Engineer: The target is Peptidase M15A from Pseudomonadota, with this sequence: MSHAAAGDWRQGLLLRDRFIHLKRPQSKEEIEVCYWRHGLGWDVKGYLAACHLMRDVKFDRQHQIDPVLLDTLYIMQHWLKAYGLPHEIQILSGYRTPEHNAKLEGAAKNSMHLQGRAADVHIPGMAPGVLSNMAKMIGIGGVGLYQDRGFIHVDTGPVRAWQSKKRKG

The starting minibinder is: DDKKLAKKILKVAKKYLKAFKNGSGDAKKYADEFGALFKEFLLNNPDGDDLDFISDETMIFFHKVGFSILINFPQ

A model of the two together, with the target as the first chain:
Amino acid sequence: MSHAAAGDWRQGLLLRDRFIHLKRPQSKEEIEVCYWRHGLGWDVKGYLAACHLMRDVKFDRQHQIDPVLLDTLYIMQHWLKAYGLPHEIQILSGYRTPEHNAKLEGAAKNSMHLQGRAADVHIPGMAPGVLSNMAKMIGIGGVGLYQDRGFIHVDTGPVRAWQSKKRKG
Amino acid sequence: DDKKLAKKILKVAKKYLKAFKNGSGDAKKYADEFGALFKEFLLNNPDGDDLDFISDETMIFFHKVGFSILINFPQ
Repeated sequence: MSHAAAGDWRQGLLLRDRFIHLKRPQSKEEIEVCYWRHGLGWDVKGYLAACHLMRDVKFDRQHQIDPVLLDTLYIMQHWLKAYGLPHEIQILSGYRTPEHNAKLEGAAKNSMHLQGRAADVHIPGMAPGVLSNMAKMIGIGGVGLYQDRGFIHVDTGPVRAWQSKKRKG
Repeated sequence: DDKKLAKKILKVAKKYLKAFKNGSGDAKKYADEFGALFKEFLLNNPDGDDLDFISDETMIFFHKVGFSILINFPQ
């Protein structure tokens, strides 16, 4: 709206109707929804569709997704789309039930997934390291690079970054 | 070739920031050039296997410039 938003680059991108296009390969689901209407607030139908897509598919359990996580994904996708780059966000993991998370190594590291505040994503055609650096620049929360597995983790917890090193082999 | 392209992107990014800071009309020209070059660079490296020659700091800088351009020249 005003030039006051130009000084905060994230605000300049967020003062819009926010459309997001997400795929969930695990369930073969796909959505393209508006989750926020500028001037009006939440688009409840779109937000709930995103929560459903990002549910714990293994246990078929939903949780509220932190809207700031959706904003992070929106910013990434909007930037890629504006530059004519691959921008198909595939959600590999979103909300995890405690039962699901307890079976995974690094459970403390993945605690943001328990709160609907984290997603593991990749974008076919985009290097995971590029996505990781983009997410670090956005700077909203934690960013994990899983180079060998081809995805990144993003969350809305404390700002921090890590890389998963595969075993020495 | 990717190293040459990255050096060119860096030069154009610096020219963009200088022009933008100074309110120069050249900022749009450099923004368009940066966008084209950075897009080419990223498309050339979809897996990222050959990007080890660029530091994370440099790539974050490229993204920062890219976001500045998106905000200030939203087309």

Analyst: All the structures and binding outcomes we discuss are computed predictions rather than measurements.

Engineer: Tell me whether glutamine in place of the binder's Leu42 affects binding.

Analyst: It seems to: predicted binding weakens sharply. From helix 2, leucine nestles against the target's Trp79, Leu85, Met126 and Val130, whereas the mutant has no reliable bound position. A polar amide probably suits this greasy patch poorly. The starting design remains the current lead.

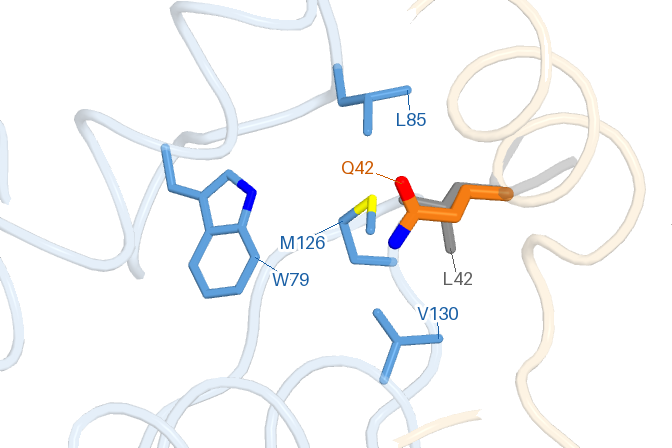
Glutamine in place of Leu42, with the old side chain gray, the new one orange, and target residues Trp79, Leu85, Met126 and Val130 blue. The close-ups each come from a single predicted structure, whose polar contacts are dashed; the text follows the consensus of the predictions, so the two can differ.

Engineer: How does proline in place of the binder's Gly25 compare with the current lead?

Analyst: It probably outperforms it. Neither residue at this helix 2 position keeps in touch with the target, so contacts don't explain the gain. Proline may help by stiffening the binder's backbone. This mutant becomes the current lead.

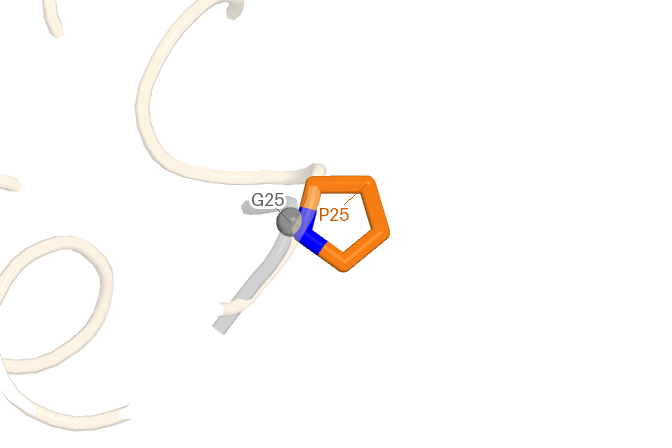
Proline in place of Gly25, with no target residue near enough to draw.

Engineer: Does leucine in place of Ile69 give the binder better affinity?

Analyst: No, predicted affinity is much poorer. Either side chain, on helix 3, only grazes the target's Tyr83, but the mutant loses the hydrogen bond from the binder's Gly66 backbone to target Trp79. Isoleucine's particular shape may help hold the helix in position, and it stays.

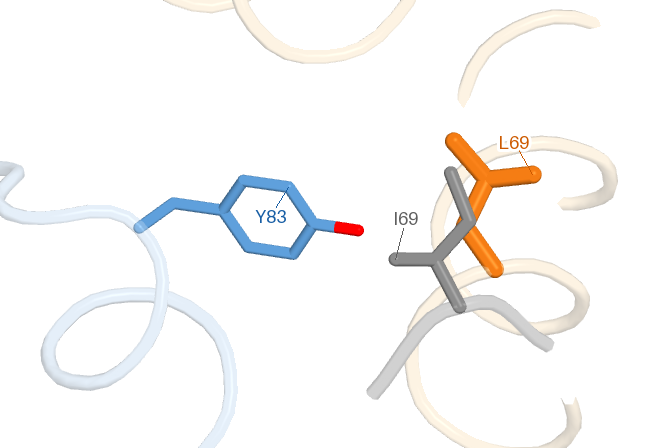
Leucine in place of Ile69, beside the target's Tyr83.

Engineer: Does asparagine in place of the binder's Pro46 make a difference?

Analyst: It appears to: modelled binding is far weaker. This loop proline rests on the target's Gly125 and shares a backbone-to-backbone hydrogen bond with its Ala127. With asparagine, the binder's placement becomes uncertain. The rigid ring plausibly shapes the loop for that pairing.

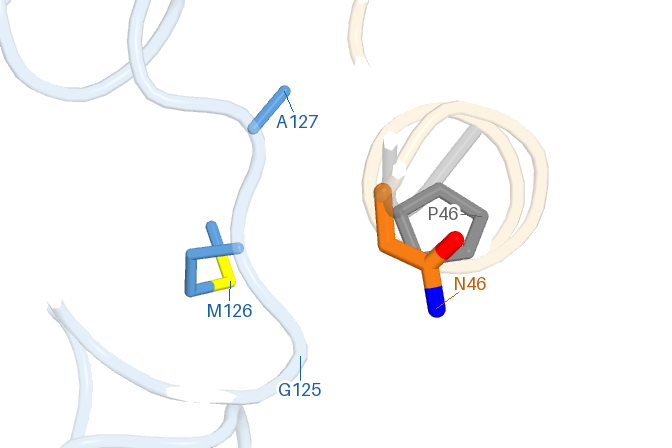
Asparagine in place of Pro46, with target residues Gly125, Met126 and Ala127.

Engineer: Evaluate phenylalanine in place of the binder's Ile71 against the current lead.

Analyst: It probably matches it. On helix 3, isoleucine touches the target's Trp9 and Leu13, while the ring lies against its Asp8, Trp9 and Gly12. That looks like an even trade of packing surfaces, and the mutation isn't carried forward.

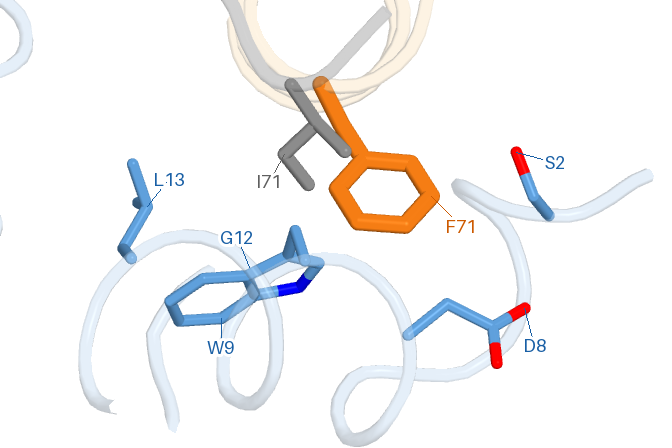
Phenylalanine in place of Ile71, with target residues including Asp8, Trp9, Gly12 and Leu13.

Engineer: Is affinity better with tyrosine in place of the binder's Lys39?

Analyst: No, it is expected to be much poorer. Lysine reaches from helix 2 to lie along the target's Gly84 and Leu85, and the mutant finds no convincing way to dock. A slender, flexible chain may fit beside this target loop where a broad ring cannot.

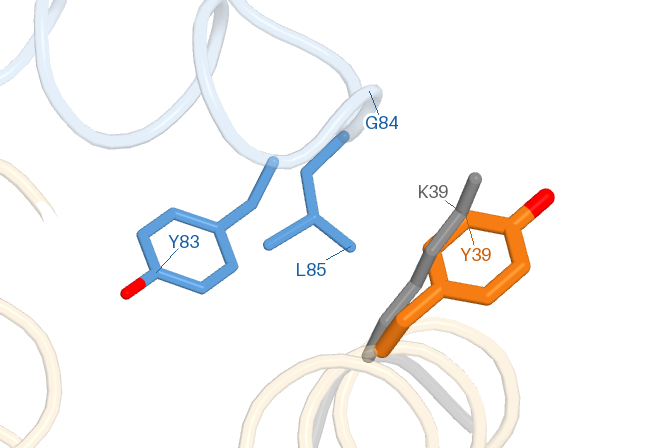
Tyrosine in place of Lys39, overlaid on the earlier design's pose beside target residues Tyr83, Gly84 and Leu85.

Engineer: Tell me whether phenylalanine in place of the binder's Leu51 changes binding.

Analyst: It seems to: predicted binding drops steeply. This loop leucine only brushes the target's Ala127 and Val130. Phenylalanine settles against Val130, but hydrogen bonds disappear between binder His63 and the target's Val130 backbone, and between the binder's Gly66 backbone and target Trp79. Binder Phe67 also leaves target Met134. The added bulk may gain local contact by nudging helix 3 out of place.

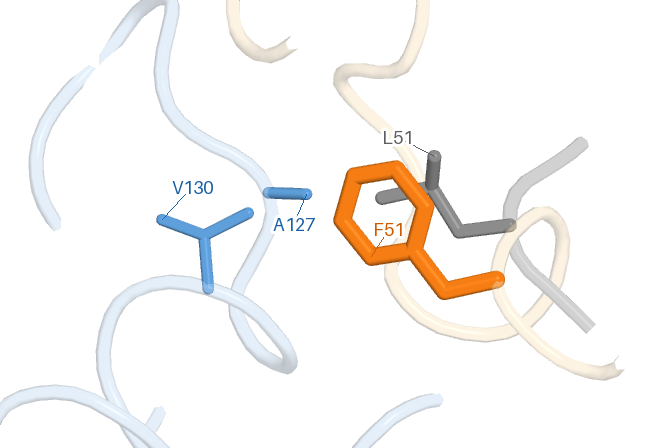
Phenylalanine in place of Leu51, with the target's Ala127 and Val130.

Engineer: How does glutamine in place of the binder's Asp56 fare against the current lead?

Analyst: It probably underperforms by a wide margin. Aspartate, on helix 3, touches and hydrogen-bonds to the target's Asn133 and forms a salt bridge with its Lys136. No dependable complex emerges with glutamine. It is longer and neutral, which suggests that negative charge, short reach or both matter here.

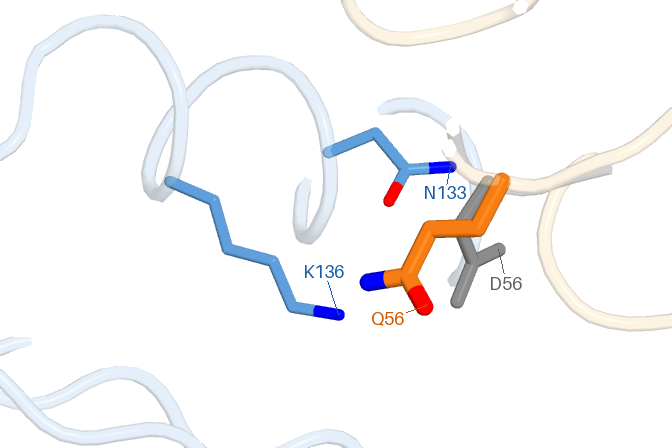
Glutamine in place of Asp56, superimposed on the earlier design's pose near the target's Asn133 and Lys136.

Engineer: Does tyrosine in place of Gly66 give the binder higher affinity?

Analyst: No, computed affinity is far lower. Glycine's backbone in helix 3 hydrogen-bonds to the target's Trp79 and Tyr83, while the mutant cannot be placed with any certainty. Having no side chain probably lets the helix approach those rings closely.

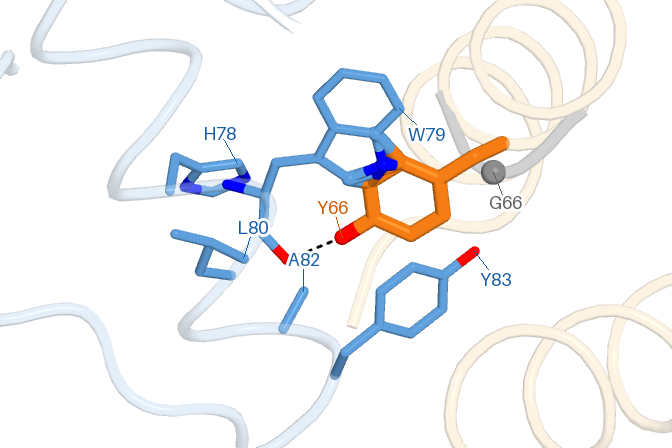
Tyrosine in place of Gly66, among target residues His78, Trp79, Leu80, Ala82 and Tyr83.

Engineer: Is binding affected by threonine in place of the binder's Leu43?

Analyst: Apparently so: it is predicted to weaken greatly. Leucine on helix 2 covers the target's Leu85 and Pro86, but threonine scarcely reaches Leu85. Binder Leu42 also loses target Met126, and backbone hydrogen bonds from binder Asp47 to target Gln147 and binder Gly66 to target Trp79 vanish. Threonine may be too short and polar to support this region.

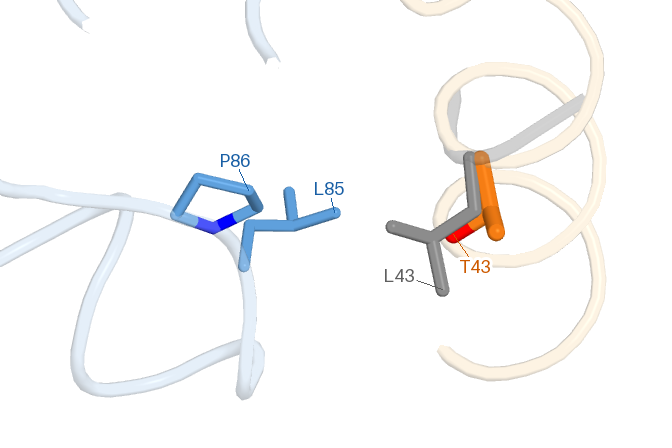
Threonine in place of Leu43, with the target's Leu85 and Pro86.

Engineer: Weigh lysine in place of the binder's Pro74 against the current lead.

Analyst: It probably outperforms it by a wide margin. Proline, in the binder's tail, makes no lasting contact, whereas lysine lies against the target's Ala82 and Tyr83. The neighbouring binder residue, Gln75, gains hydrogen bonds to the target's Arg16, His78 and Gly12 backbone. Removing proline may free the tail to settle, while lysine's long hydrocarbon stem supplies packing. This mutant, which keeps Pro25, is now the current lead.

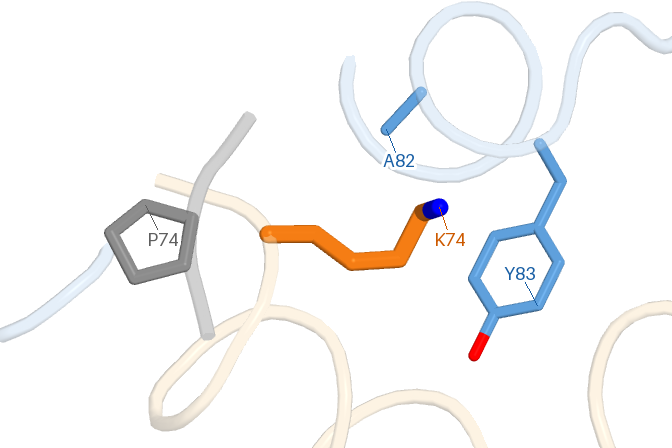
Lysine in place of Pro74, with the target's Ala82 and Tyr83.

Engineer: Does valine in place of the binder's Leu43 improve affinity?

Analyst: No, predicted affinity is poorer. Valine only skims the target's Leu85 and gives up leucine's contact with its Pro86, while binder Lys39 loses target Gly84. Valine is nonpolar but, like threonine, short and branched near the backbone, so this helix 2 position seems to need leucine's reach or shape.

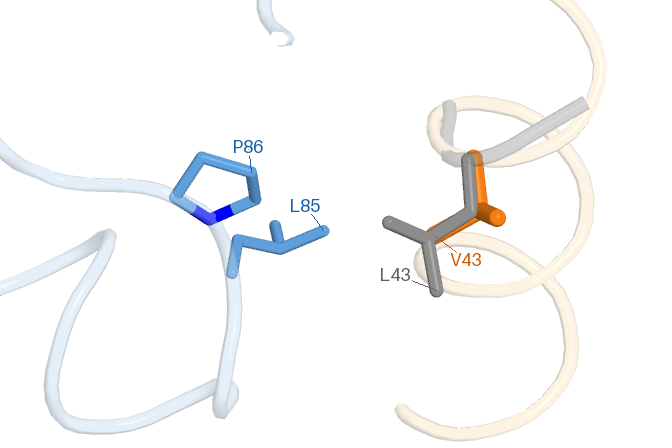
Valine in place of Leu43, with the target's Leu85 and Pro86.

Engineer: Tell me whether tyrosine in place of the binder's Gln75 alters binding.

Analyst: It seems to: modelled binding becomes much weaker. Tyrosine leans on the target's Arg16, but the terminal glutamine's hydrogen bonds to the target's Arg16, His78 and Gly12 backbone are gone. An amide can donate and accept hydrogen bonds in an arrangement the ring probably cannot copy.

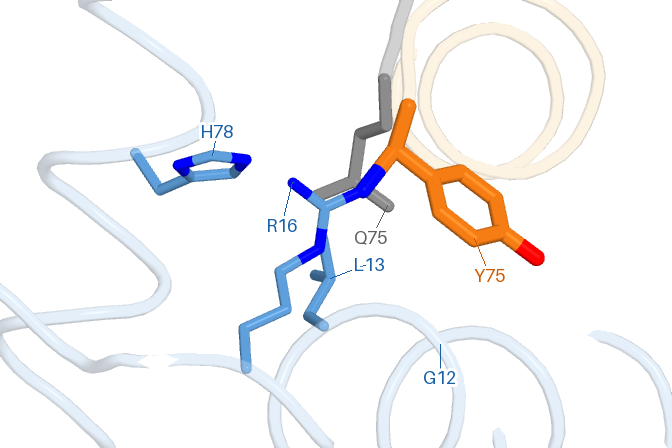
Tyrosine in place of Gln75, with target residues Gly12, Leu13, Arg16 and His78.

Engineer: How does lysine in place of the binder's Asp56 compare with the current lead?

Analyst: It probably falls far short. Aspartate pairs with the target's Asn133 and Lys136, but this mutant has no trustworthy docked arrangement. A positive charge would likely repel that target lysine. Since neutral glutamine also fares badly, simply losing the short acidic side chain may account for much of the damage.

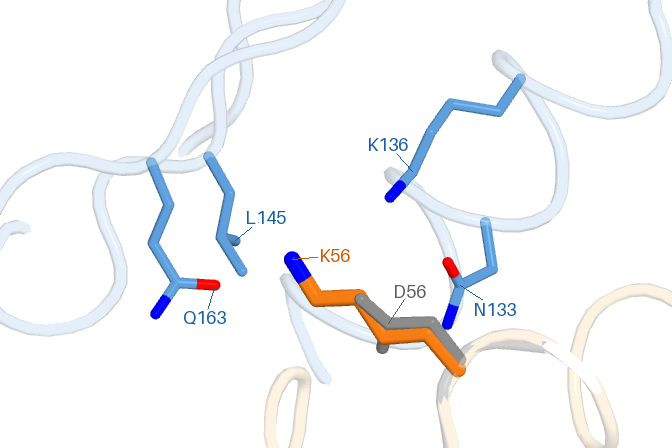
Lysine in place of Asp56, overlaid on the earlier design's pose with target residues Asn133, Lys136, Leu145 and Gln163.

Engineer: Does the binder gain affinity from glutamine in place of Ile69?

Analyst: No, it is expected to lose a great deal. Isoleucine hardly meets the target's Tyr83, yet glutamine leaves the binding mode unresolved, so direct contacts explain little. Taken with the leucine mutant, this hints that isoleucine's nonpolar, branched shape supports the binder's own packing around helix 3.

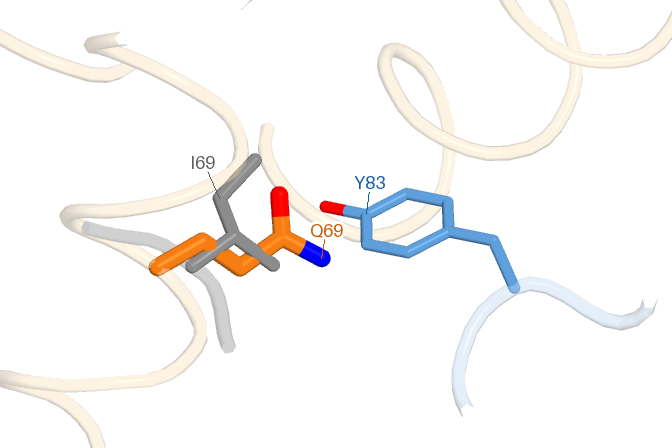
Glutamine in place of Ile69, superimposed on the earlier design's pose beside the target's Tyr83.

Engineer: Does phenylalanine in place of the binder's His63 affect binding?

Analyst: It seems to: predicted binding improves. Histidine on helix 3 hydrogen-bonds to the target's Val130 backbone and touches its Asn133, Met134 and Met137. Phenylalanine gives up the bond, keeps that packing and adds packing against target Trp79 and Val130. Binder Met59 now meets target Val130, binder Ile71 meets target Gly12, and binder Lys74 hydrogen-bonds to the target's Ala82 backbone. A nonpolar ring probably suits this largely hydrophobic pocket better. The mutant becomes the current lead.

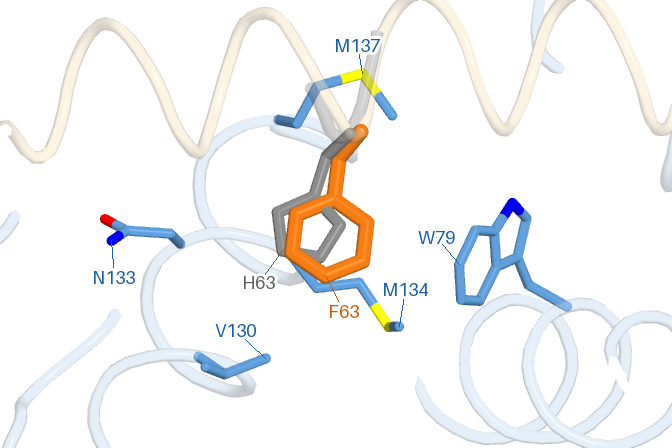
Phenylalanine in place of His63, among target residues Trp79, Val130, Asn133, Met134 and Met137.

Engineer: Evaluate phenylalanine in place of the binder's Gly66 against the current lead.

Analyst: It probably does far worse. The ring contacts the target's Trp79, Tyr83 and Leu85, and the backbone still bonds to Tyr83 but no longer to Trp79. Binder Leu70 gains packing and a backbone hydrogen bond with target Tyr83. However, binder Phe38 and Leu42 lose target Trp79, and binder Met59 loses target Val130. As with tyrosine, bulk here seems to wedge the surfaces apart, so glycine stays.

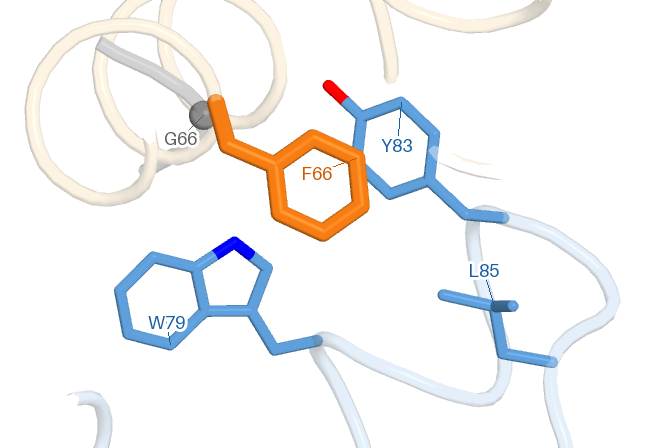
Phenylalanine in place of Gly66, with target residues Trp79, Tyr83 and Leu85.

Engineer: Which design is best overall?

Analyst: The binder with proline in place of Gly25, phenylalanine in place of His63 and lysine in place of Pro74. It is predicted to bind far better than the starting design, with a confidently modelled interface. Its sequence is: DDKKLAKKILKVAKKYLKAFKNGSPDAKKYADEFGALFKEFLLNNPDGDDLDFISDETMIFFFKVGFSILINFKQ

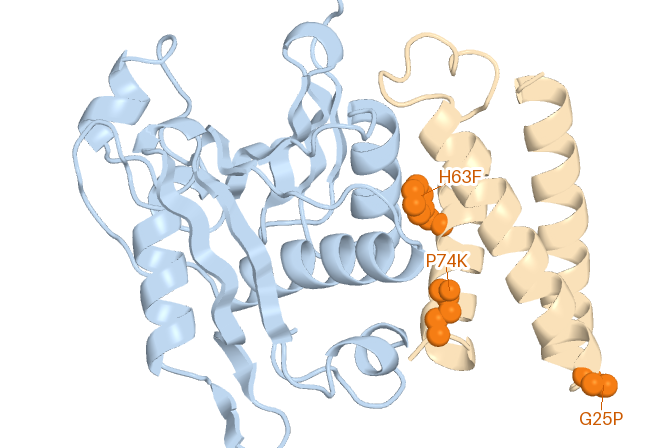
The whole final complex, with the target pale blue, the binder pale orange and side chains that differ from the start as orange spheres.

Engineer: What does this target want from a binder?

Analyst: The predictions favor nonpolar packing around the target's Trp79, supplied by the binder's Phe38, Leu42, Phe63, Phe67 and Leu70, though only positions 42 and 63 are probed by mutation here. Alongside, they favor glycine at binder position 66 for close approach, leucine's reach at 43, slender lysine at 39, proline at 25 and 46, and isoleucine at 69. Position 71 accepts either isoleucine or phenylalanine.

For polar contacts, they favor binder Asp56 facing the target's Asn133 and Lys136, and a tail with Lys74 resting on the target and Gln75 hydrogen-bonding to it. They disfavor polar replacements for the binder's Leu42 or Ile69, shorter side chains at 43, loss of the acid at 56, and aromatic rings at 39, 51, 66 or 75. Extra local packing appears to be a poor bargain when it displaces established contacts elsewhere.